# Reading a nanobody interface on a LAGLIDADG homing endonuclease

An asparagine sits in the middle of a helical surface, offering hydrogen bonds between a hydrophobic patch and a spread of charged side chains. It belongs to the target, a homing endonuclease LAGLIDADG domain-containing protein from the Parcubacteria group. All structures here are modelled, so every effect on binding is a prediction rather than a measurement.

Target sequence: MGSRPNKLNLAYIAGFLDGDGSLMLQVKRRSDIKKGWRLMATICFYQDSHHDKPLYWIRKQLDIGYISKRNDNITELRINGFEQIGQILEELLPFLRFKKRQARKMIKCLNFLLVKGKNLGKQDCEKIIDYLQSVQNLNYRSHHKRTRKDLLKIFGLTP

Starting nanobody: QVQLVESGGGSVQAGGSLRLSCAASGKLILVNYLGWFRQAPGKEREGVAALERVDGDTYYADSVKGRFTVSLDNAKNTVYLQMNSLKPEDTALYYCAALLISDRITIDPSKYDYWGQGTQVTVSA

Predicted complex (target, then binder):
């Protein structure tokens, strides 16, 4: 029974993502799991909390995400999930301008992660690091980028 | 978890045109490449064309370059093969196939993971 947003609504959402959103691919250290790390993919939309109604409309259109208000008067709509983000980005891709290259890289990374699942060898982890660096380097607003040396340590690939 | 259904096959005289369609469904985020293949009677299956789903890069067998065009309509999740200037040698059962992961575009049938049922193309002299 769910309906997909029409092209006009997708174009609006893509424009919003280009202007006031971010695409993030992040790794977290995890001592509570065997491999020691976990990847997260995030689409985030931001708006001044006094003008945040469009975020509720975007969430309704995409039928996913959590809205939270920060203490600095910014409201966020955050979307997680590899498969869900992959589908959303594929629909937005024709309408993206500023983040089109980043979205392409993220879709390719999500494709890789979903196909490989738990069957990750050393070469697979090195490719994941390449994706992390690619997405990180295309994020014009990021001030804190992990080095490849740091990523190798997180993945347990240092000699 | 990917399903592929070909259509658009038929009979045509040499010099004519046909457009094949392959409707894809399932977990399409898993698919990196889509390809067209063919198998003529008494021959092994051979690659015809391939398309990279995200970037749109294409690759063609030498025997079809300039005559065949592969394309993708993302809104319909449908890959097409436009076949122009058809020759009797193009007569074959045409298959659509999906490749989940590869380091490079390929028309090697042994690399492809999911296959459609095929659609017959017959080109008469």
């Amino acid at each position: 029974m769910g309906s997909r947003p029409n092209k006009l609504n997708l174009a609006y959402i893509a424009g919003f993502l280009d202007g006031d959103g971010s695409l993030m691919l992040q790794v977290k250290r995890r001592s509570d799991i065997k491999k020691g790390w976990r990847l997260m993919a995030t689409i985030c939309f931001y708006q001044d909390s006094h003008h945040d109604k469009p975020l509720y409309w975007i969430r309704k259109q995409l039928d996913i995400g959590y809205i939270s208000k920060r203490n600095d008067n910014i409201t966020e709509l955050r979307i997680n999930g590899f498969e869900q983000i992959g589908q959303i980005l594929e629909e937005l891709l024709p309408f993206l301008r500023f983040k089109k290259r980043q979205a392409r890289k993220m879709i390719k990374c999500l494709n890789f992660l979903l196909v490989k699942g738990k069957n990750l060898g050393k070469q697979d982890c090195e490719k994941i690091i390449d994706y992390l660096q690619s997405v990180q380097n295309l994020n014009y607003r990021s001030h804190h980028k992990r080095t490849r040396k740091d990523l190798l340590k997180i993945f347990g690939l240092t000699p | 978890q990917v399903q592929l259904v070909e259509s658009g096959g038929g009979s045509v005289q040499a010099g004519g045109s046909l457009r094949l369609s392959c409707a894809a469904s399932g977990k399409l985020i898993l698919v990196n490449y889509l390809g067209w293949f063919r198998q003529a009677p008494g021959k092994e299956r051979e690659g015809v064309a391939a398309l990279e789903r995200v970037d749109g890069d294409t690759y063609y067998a030498d025997s079809v370059k300039g005559r065949f065009t592969v394309s993708l309509d993302n809104a319909k999740n449908t890959v097409y093969l436009q076949m122009n200037s058809l020759k009797p040698e193009d007569t074959a059962l045409y298959y659509c196939a999906a490749l989940l992961i590869s380091d490079r575009i390929t028309i090697d049938p042994s690399k492809y993971d999911y296959w459609g049922q095929g659609t017959q193309v017959t080109v008469s002299a």

Numbering runs sequentially along each chain and follows no antibody scheme. The target's central asparagine, Asn111, hydrogen-bonds with the nanobody's CDR1 backbone. CDR2 meets target Glu90 and Lys108, while CDR3 covers the patch around target Phe112 and Val115. Each trial mutates the template, meaning the best design so far, and is compared with it.

## CDR1 and CDR3 around target Leu114 and Val115

Trial 1, L100H — predicted effect: neutral for binding. Histidine rests against target Val115 as leucine does, although binder Ile101 loses touch with target Lys116. This CDR3 position seems not to require a hydrophobic side chain. The template keeps leucine.

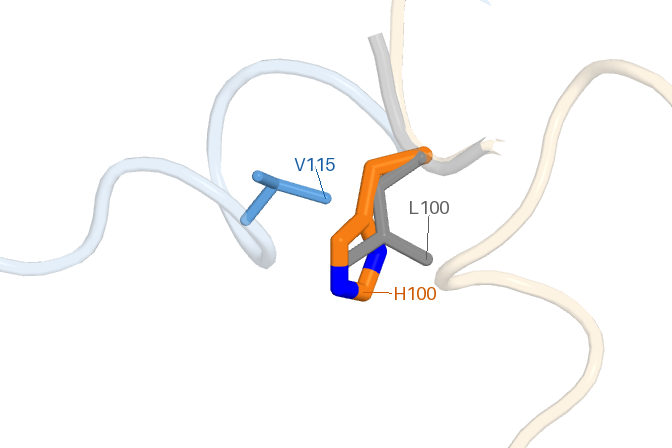
L100H beside target Val115, with the old side chain gray, the new one orange and target residues blue. In every panel, a dashed line is a polar contact in that particular model; only those that persist from model to model count as bonds in the text.

Trial 2 sets I29D against the template: the variant is predicted to bind far more weakly. Binder Ile29 lies against target Gly86 and Leu114, with a backbone hydrogen bond to Asn111. With aspartate, the nanobody cannot be placed reliably. Burying a negative charge near target Glu83 and Glu90 is a likely cost.

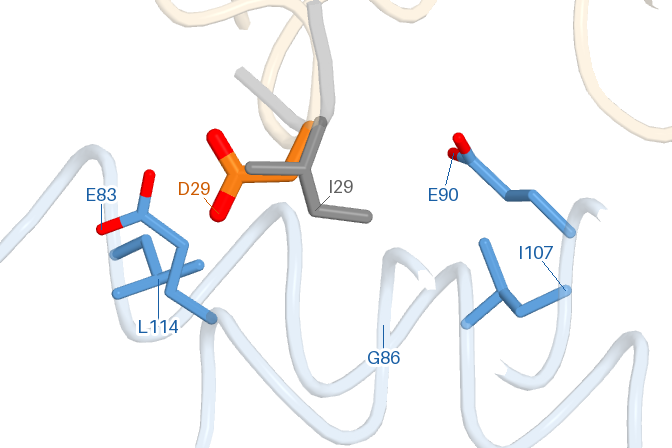
I29D laid onto the template's pose, near target Glu83, Gly86, Glu90 and Leu114.

In trial 3, I29R leaves the nanobody a weaker predicted binder. Arginine keeps the backbone bond, forms a salt bridge with target Glu83 and touches Gly86, Gln87 and Glu90, but gives up Leu114. Binder Leu30 also loses its backbone bond to target Asn111. Complementary charge apparently cannot replace isoleucine's hydrophobic fit.

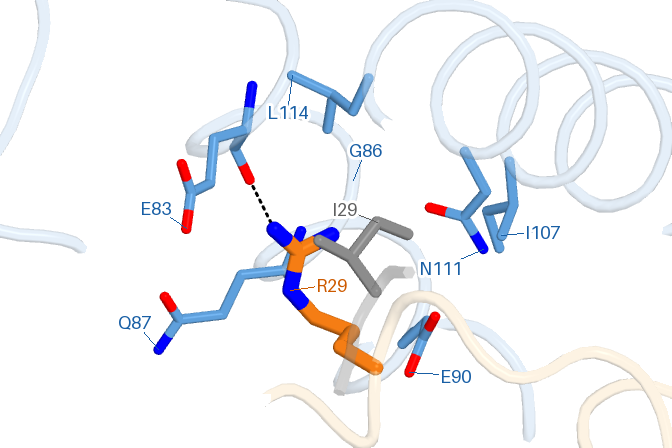
I29R among target Glu83, Gly86, Gln87, Glu90 and Leu114.

Trial 4, I101W — predicted effect: favorable for binding. Tryptophan retains isoleucine's contacts with target Phe112, Val115 and Lys116 and reaches Lys127, while binder Leu100 gains a backbone hydrogen bond to target Asn111. The broad ring probably covers more of the patch, including the lysines' hydrocarbon stems. This variant becomes the template.

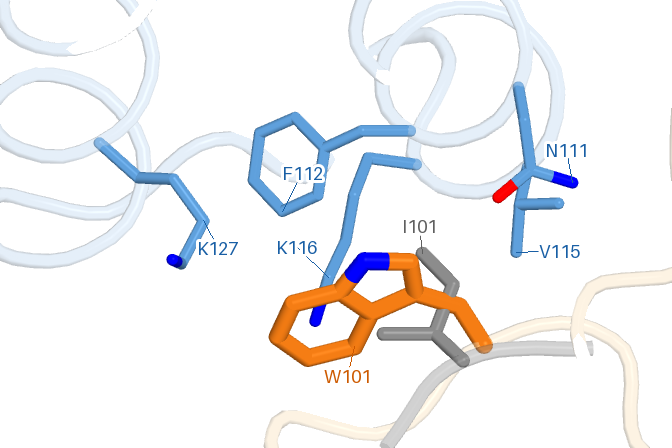
I101W beside target Phe112, Val115, Lys116 and Lys127.

Trial 5 compares W101P with the template: the variant is expected to bind far more weakly. Tryptophan's span from target Phe112 to Lys127 gives way to an uncertain binding mode. Proline offers little surface and restricts the backbone, and either could undermine CDR3.

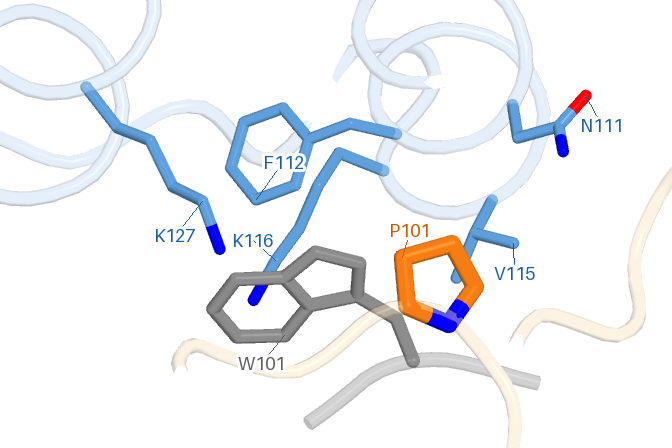
W101P with target Phe112, Val115, Lys116 and Lys127.

In trial 6, L30Y leaves the nanobody about as good a binder in the prediction. Tyrosine preserves leucine's contacts with target Asn111, Leu114 and Val115, and also touches and hydrogen-bonds to Glu83. The new bond may only repay the cost of displacing water. The template keeps leucine.

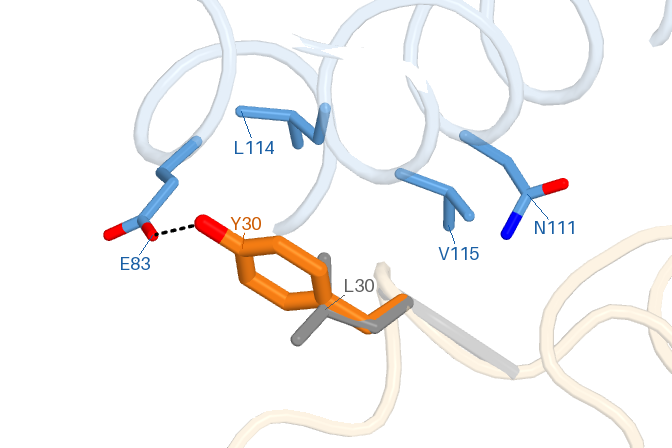
L30Y near target Glu83, Asn111, Leu114 and Val115.

Trial 7, I29F — predicted effect: unfavorable for binding. Phenylalanine still meets target Leu114 and Asn111, but leaves Gly86 for Glu83 and Gln87. Binder Lys27 loses its salt bridge to target Glu83, and binder Leu100 its backbone bond to target Asn111. The space over the glycine seems to suit a compact aliphatic group better than a ring or a charge.

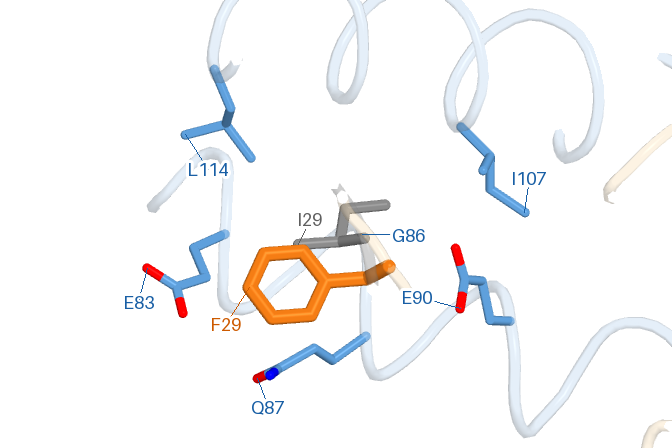
I29F among target Glu83, Gly86, Gln87 and Leu114.

## The loops around target Lys108 and Asn111

Trial 8 weighs D55N against the template: computed binding is far weaker. Binder Asp55 forms a salt bridge with target Lys108, whereas the asparagine variant has no dependable placement. Since these side chains are similar in size and shape, the charge is probably what matters.

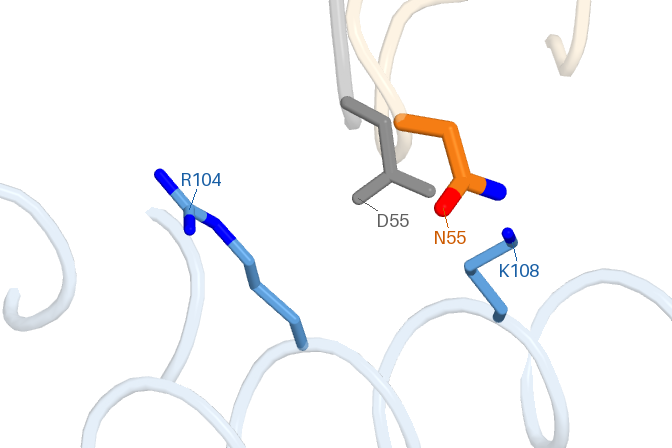
D55N laid onto the template's pose, beside target Arg104 and Lys108.

In trial 9, V31T makes the nanobody a weaker predicted binder. Valine only grazes target Asn111, and threonine holds no lasting contact. Yet the nanobody shifts, separating binder Lys27 from target Glu83 and binder Ile29 from target Gly86. A nonpolar residue here may help hold CDR1 in shape.

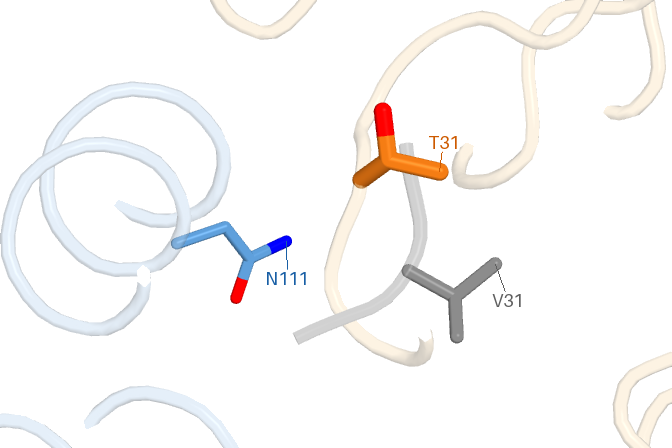
V31T near target Asn111.

Trial 10, L30Y with V31R — predicted effect: strongly unfavorable for binding. The template's contacts from these positions to target Asn111, Leu114 and Val115 can no longer be modelled with confidence. Because L30Y alone is neutral, suspicion falls on arginine, whose bulk and charge may distort the loop.

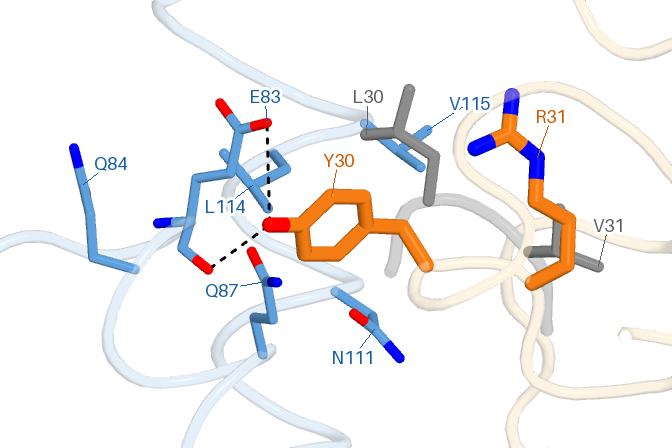
L30Y and V31R with target Glu83, Gln87, Asn111, Leu114 and Val115.

Trial 11 sets V54K with L100D against the template: the variant is predicted to bind far more weakly. In the template, binder Val54 leans on target Arg104 and Lys108, and binder Leu100 on target Val115. The variant finds no convincing arrangement. Lysine may be repelled by its basic neighbors, and aspartate may suit the hydrophobic patch poorly, but their effects cannot be separated.

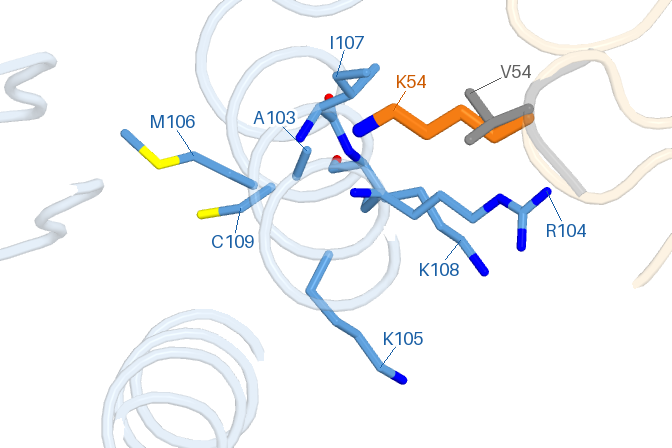
V54K laid onto the template's pose, near target Arg104, Ile107 and Lys108.

In trial 12, N32D leaves the nanobody a much weaker binder by prediction. Asparagine just brushes target Asn111, whereas aspartate forms a salt bridge with target Lys108. Binder Glu52 also gains a bridge to that lysine, but binder Asp55 loses its own. Crowded carboxylates may be disrupting a more valuable pairing.

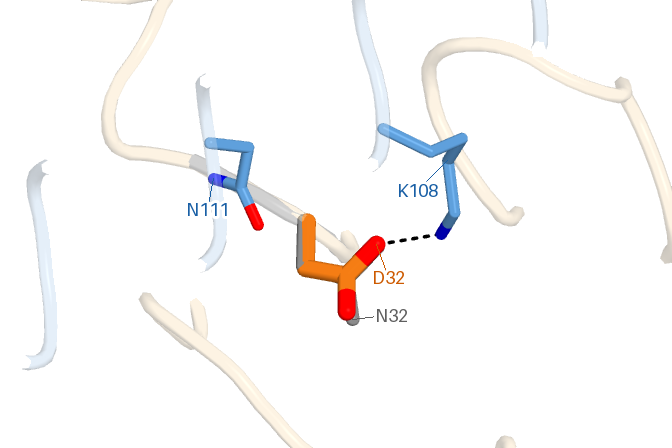
N32D beside target Lys108 and Asn111.

Trial 13, V31I — predicted effect: neutral for binding. Both side chains only skim target Asn111, which fits the idea of a nonpolar residue supporting the loop. The template keeps valine.

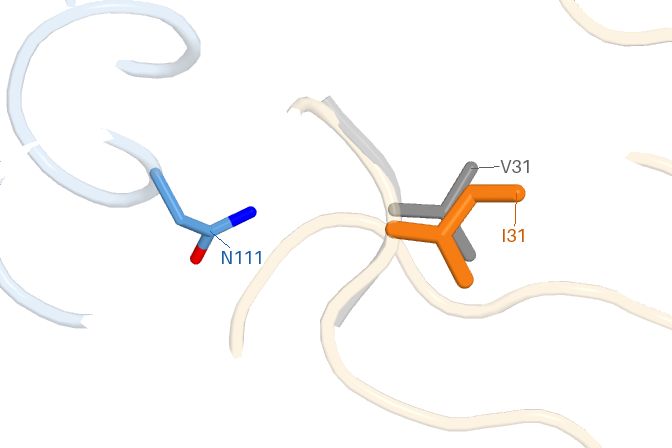
V31I near target Asn111.

## CDR1 and CDR3 across the hydrophobic patch

Trial 14 compares L30Y plus L100K with the template: the variant is predicted to bind tighter. Binder Tyr30 lies against target Glu83 and Leu114, giving up leucine's contacts with Asn111 and Val115. Binder Lys100 keeps its position's backbone bond to target Asn111 and contact with Val115, plausibly through its hydrocarbon stem. Binder Ile29 also settles against target Asn111. L30Y alone is neutral and L100K is not tried alone, so the gain could come from the lysine or from the combination. Both mutations enter the template.

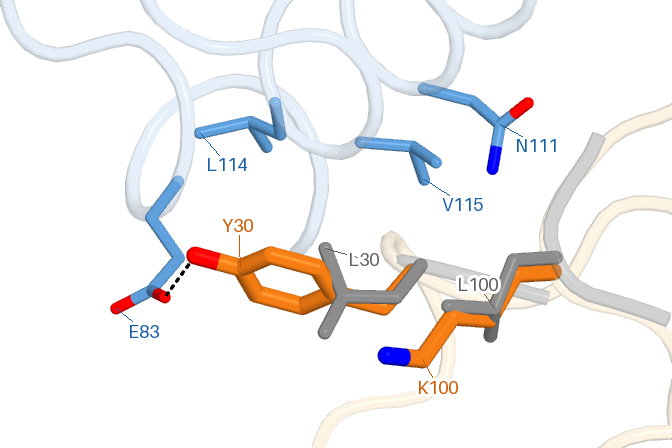
L30Y and L100K with target Glu83, Asn111, Leu114 and Val115.

In trial 15, Y30L with W101P yields a far weaker predicted binder. The template's tyrosine meets target Glu83 and Leu114, and its tryptophan covers the patch around target Phe112. Without them, the nanobody's position is uncertain. Trial 5 suggests that proline could account for much of the loss.

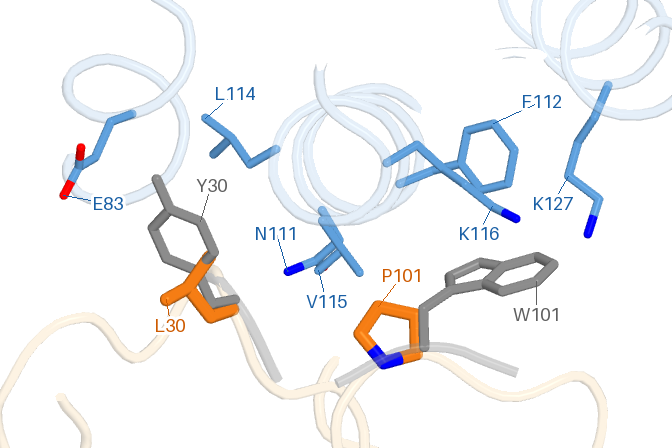
Y30L and W101P with target Glu83, Phe112, Leu114, Val115 and Lys127.

## CDR2 and CDR1 near target Glu90 and Lys108

Trial 16, E52G with R53S — predicted effect: strongly unfavorable for binding. In the template, binder Glu52 lightly touches target Lys108, and binder Arg53 forms a salt bridge with target Glu90. No reliable complex emerges for the variant. Lost charge pairing and a floppier loop are both plausible causes, and neither mutation can be singled out.

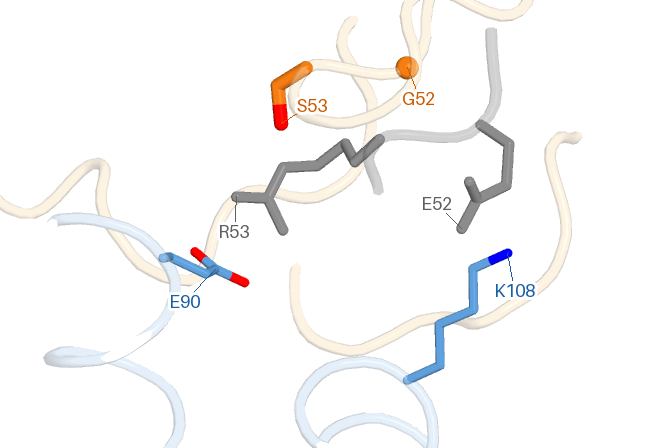
E52G and R53S beside target Glu90 and Lys108.

Trial 17 weighs N32L against the template: the variant is expected to bind tighter. Like asparagine, leucine only grazes target Asn111, and it also brushes Lys108. Binder Glu52 gains a salt bridge to that lysine, but the bridge also appears in the unfavorable I29R and N32D variants, so the contacts do not fully explain the gain. The mutation is carried forward.

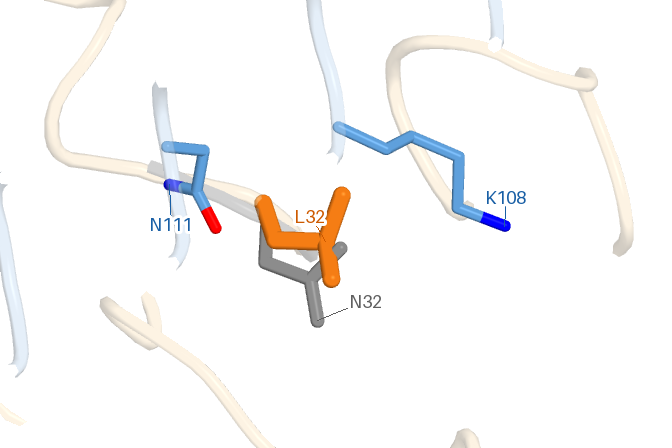
N32L beside target Lys108 and Asn111.

## The whole interface

The best design combines L30Y, N32L, L100K and I101W. It is predicted to bind far better than the starting nanobody, and its interface is modelled with confidence.

Final sequence: QVQLVESGGGSVQAGGSLRLSCAASGKLIYVLYLGWFRQAPGKEREGVAALERVDGDTYYADSVKGRFTVSLDNAKNTVYLQMNSLKPEDTALYYCAALKWSDRITIDPSKYDYWGQGTQVTVSA

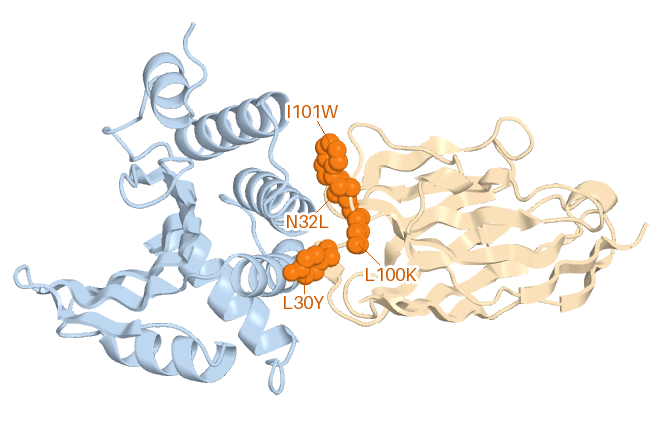
The final complex, with the target pale blue, the binder pale orange and the side chains changed by L30Y, N32L, L100K and I101W as orange spheres.

The predictions favor a large aromatic side chain at binder position 101, spread over target Phe112 and Val115, and a compact aliphatic one at 29, over target Gly86 and Leu114. Backbone hydrogen bonds from binder positions 29 and 100 hold target Asn111. They also favor binder Tyr30 and Lys100 together, valine or isoleucine at 31, and leucine at 32.

Around this core, the favored design pairs binder Asp55 and Glu52 with target Lys108, binder Arg53 with target Glu90, and binder Val54 with the surface around target Ile107. Salt bridges from binder Lys27 and Asp103 to target Glu83 and Lys127 complete the rim, though neither binder residue is mutated.

The predictions argue against a charge or a ring at binder position 29, polar side chains at 31, an acid at 32, losing the charge at 55, and proline at 101. They also disfavor V54K with L100D and E52G with R53S, each judged only as a pair.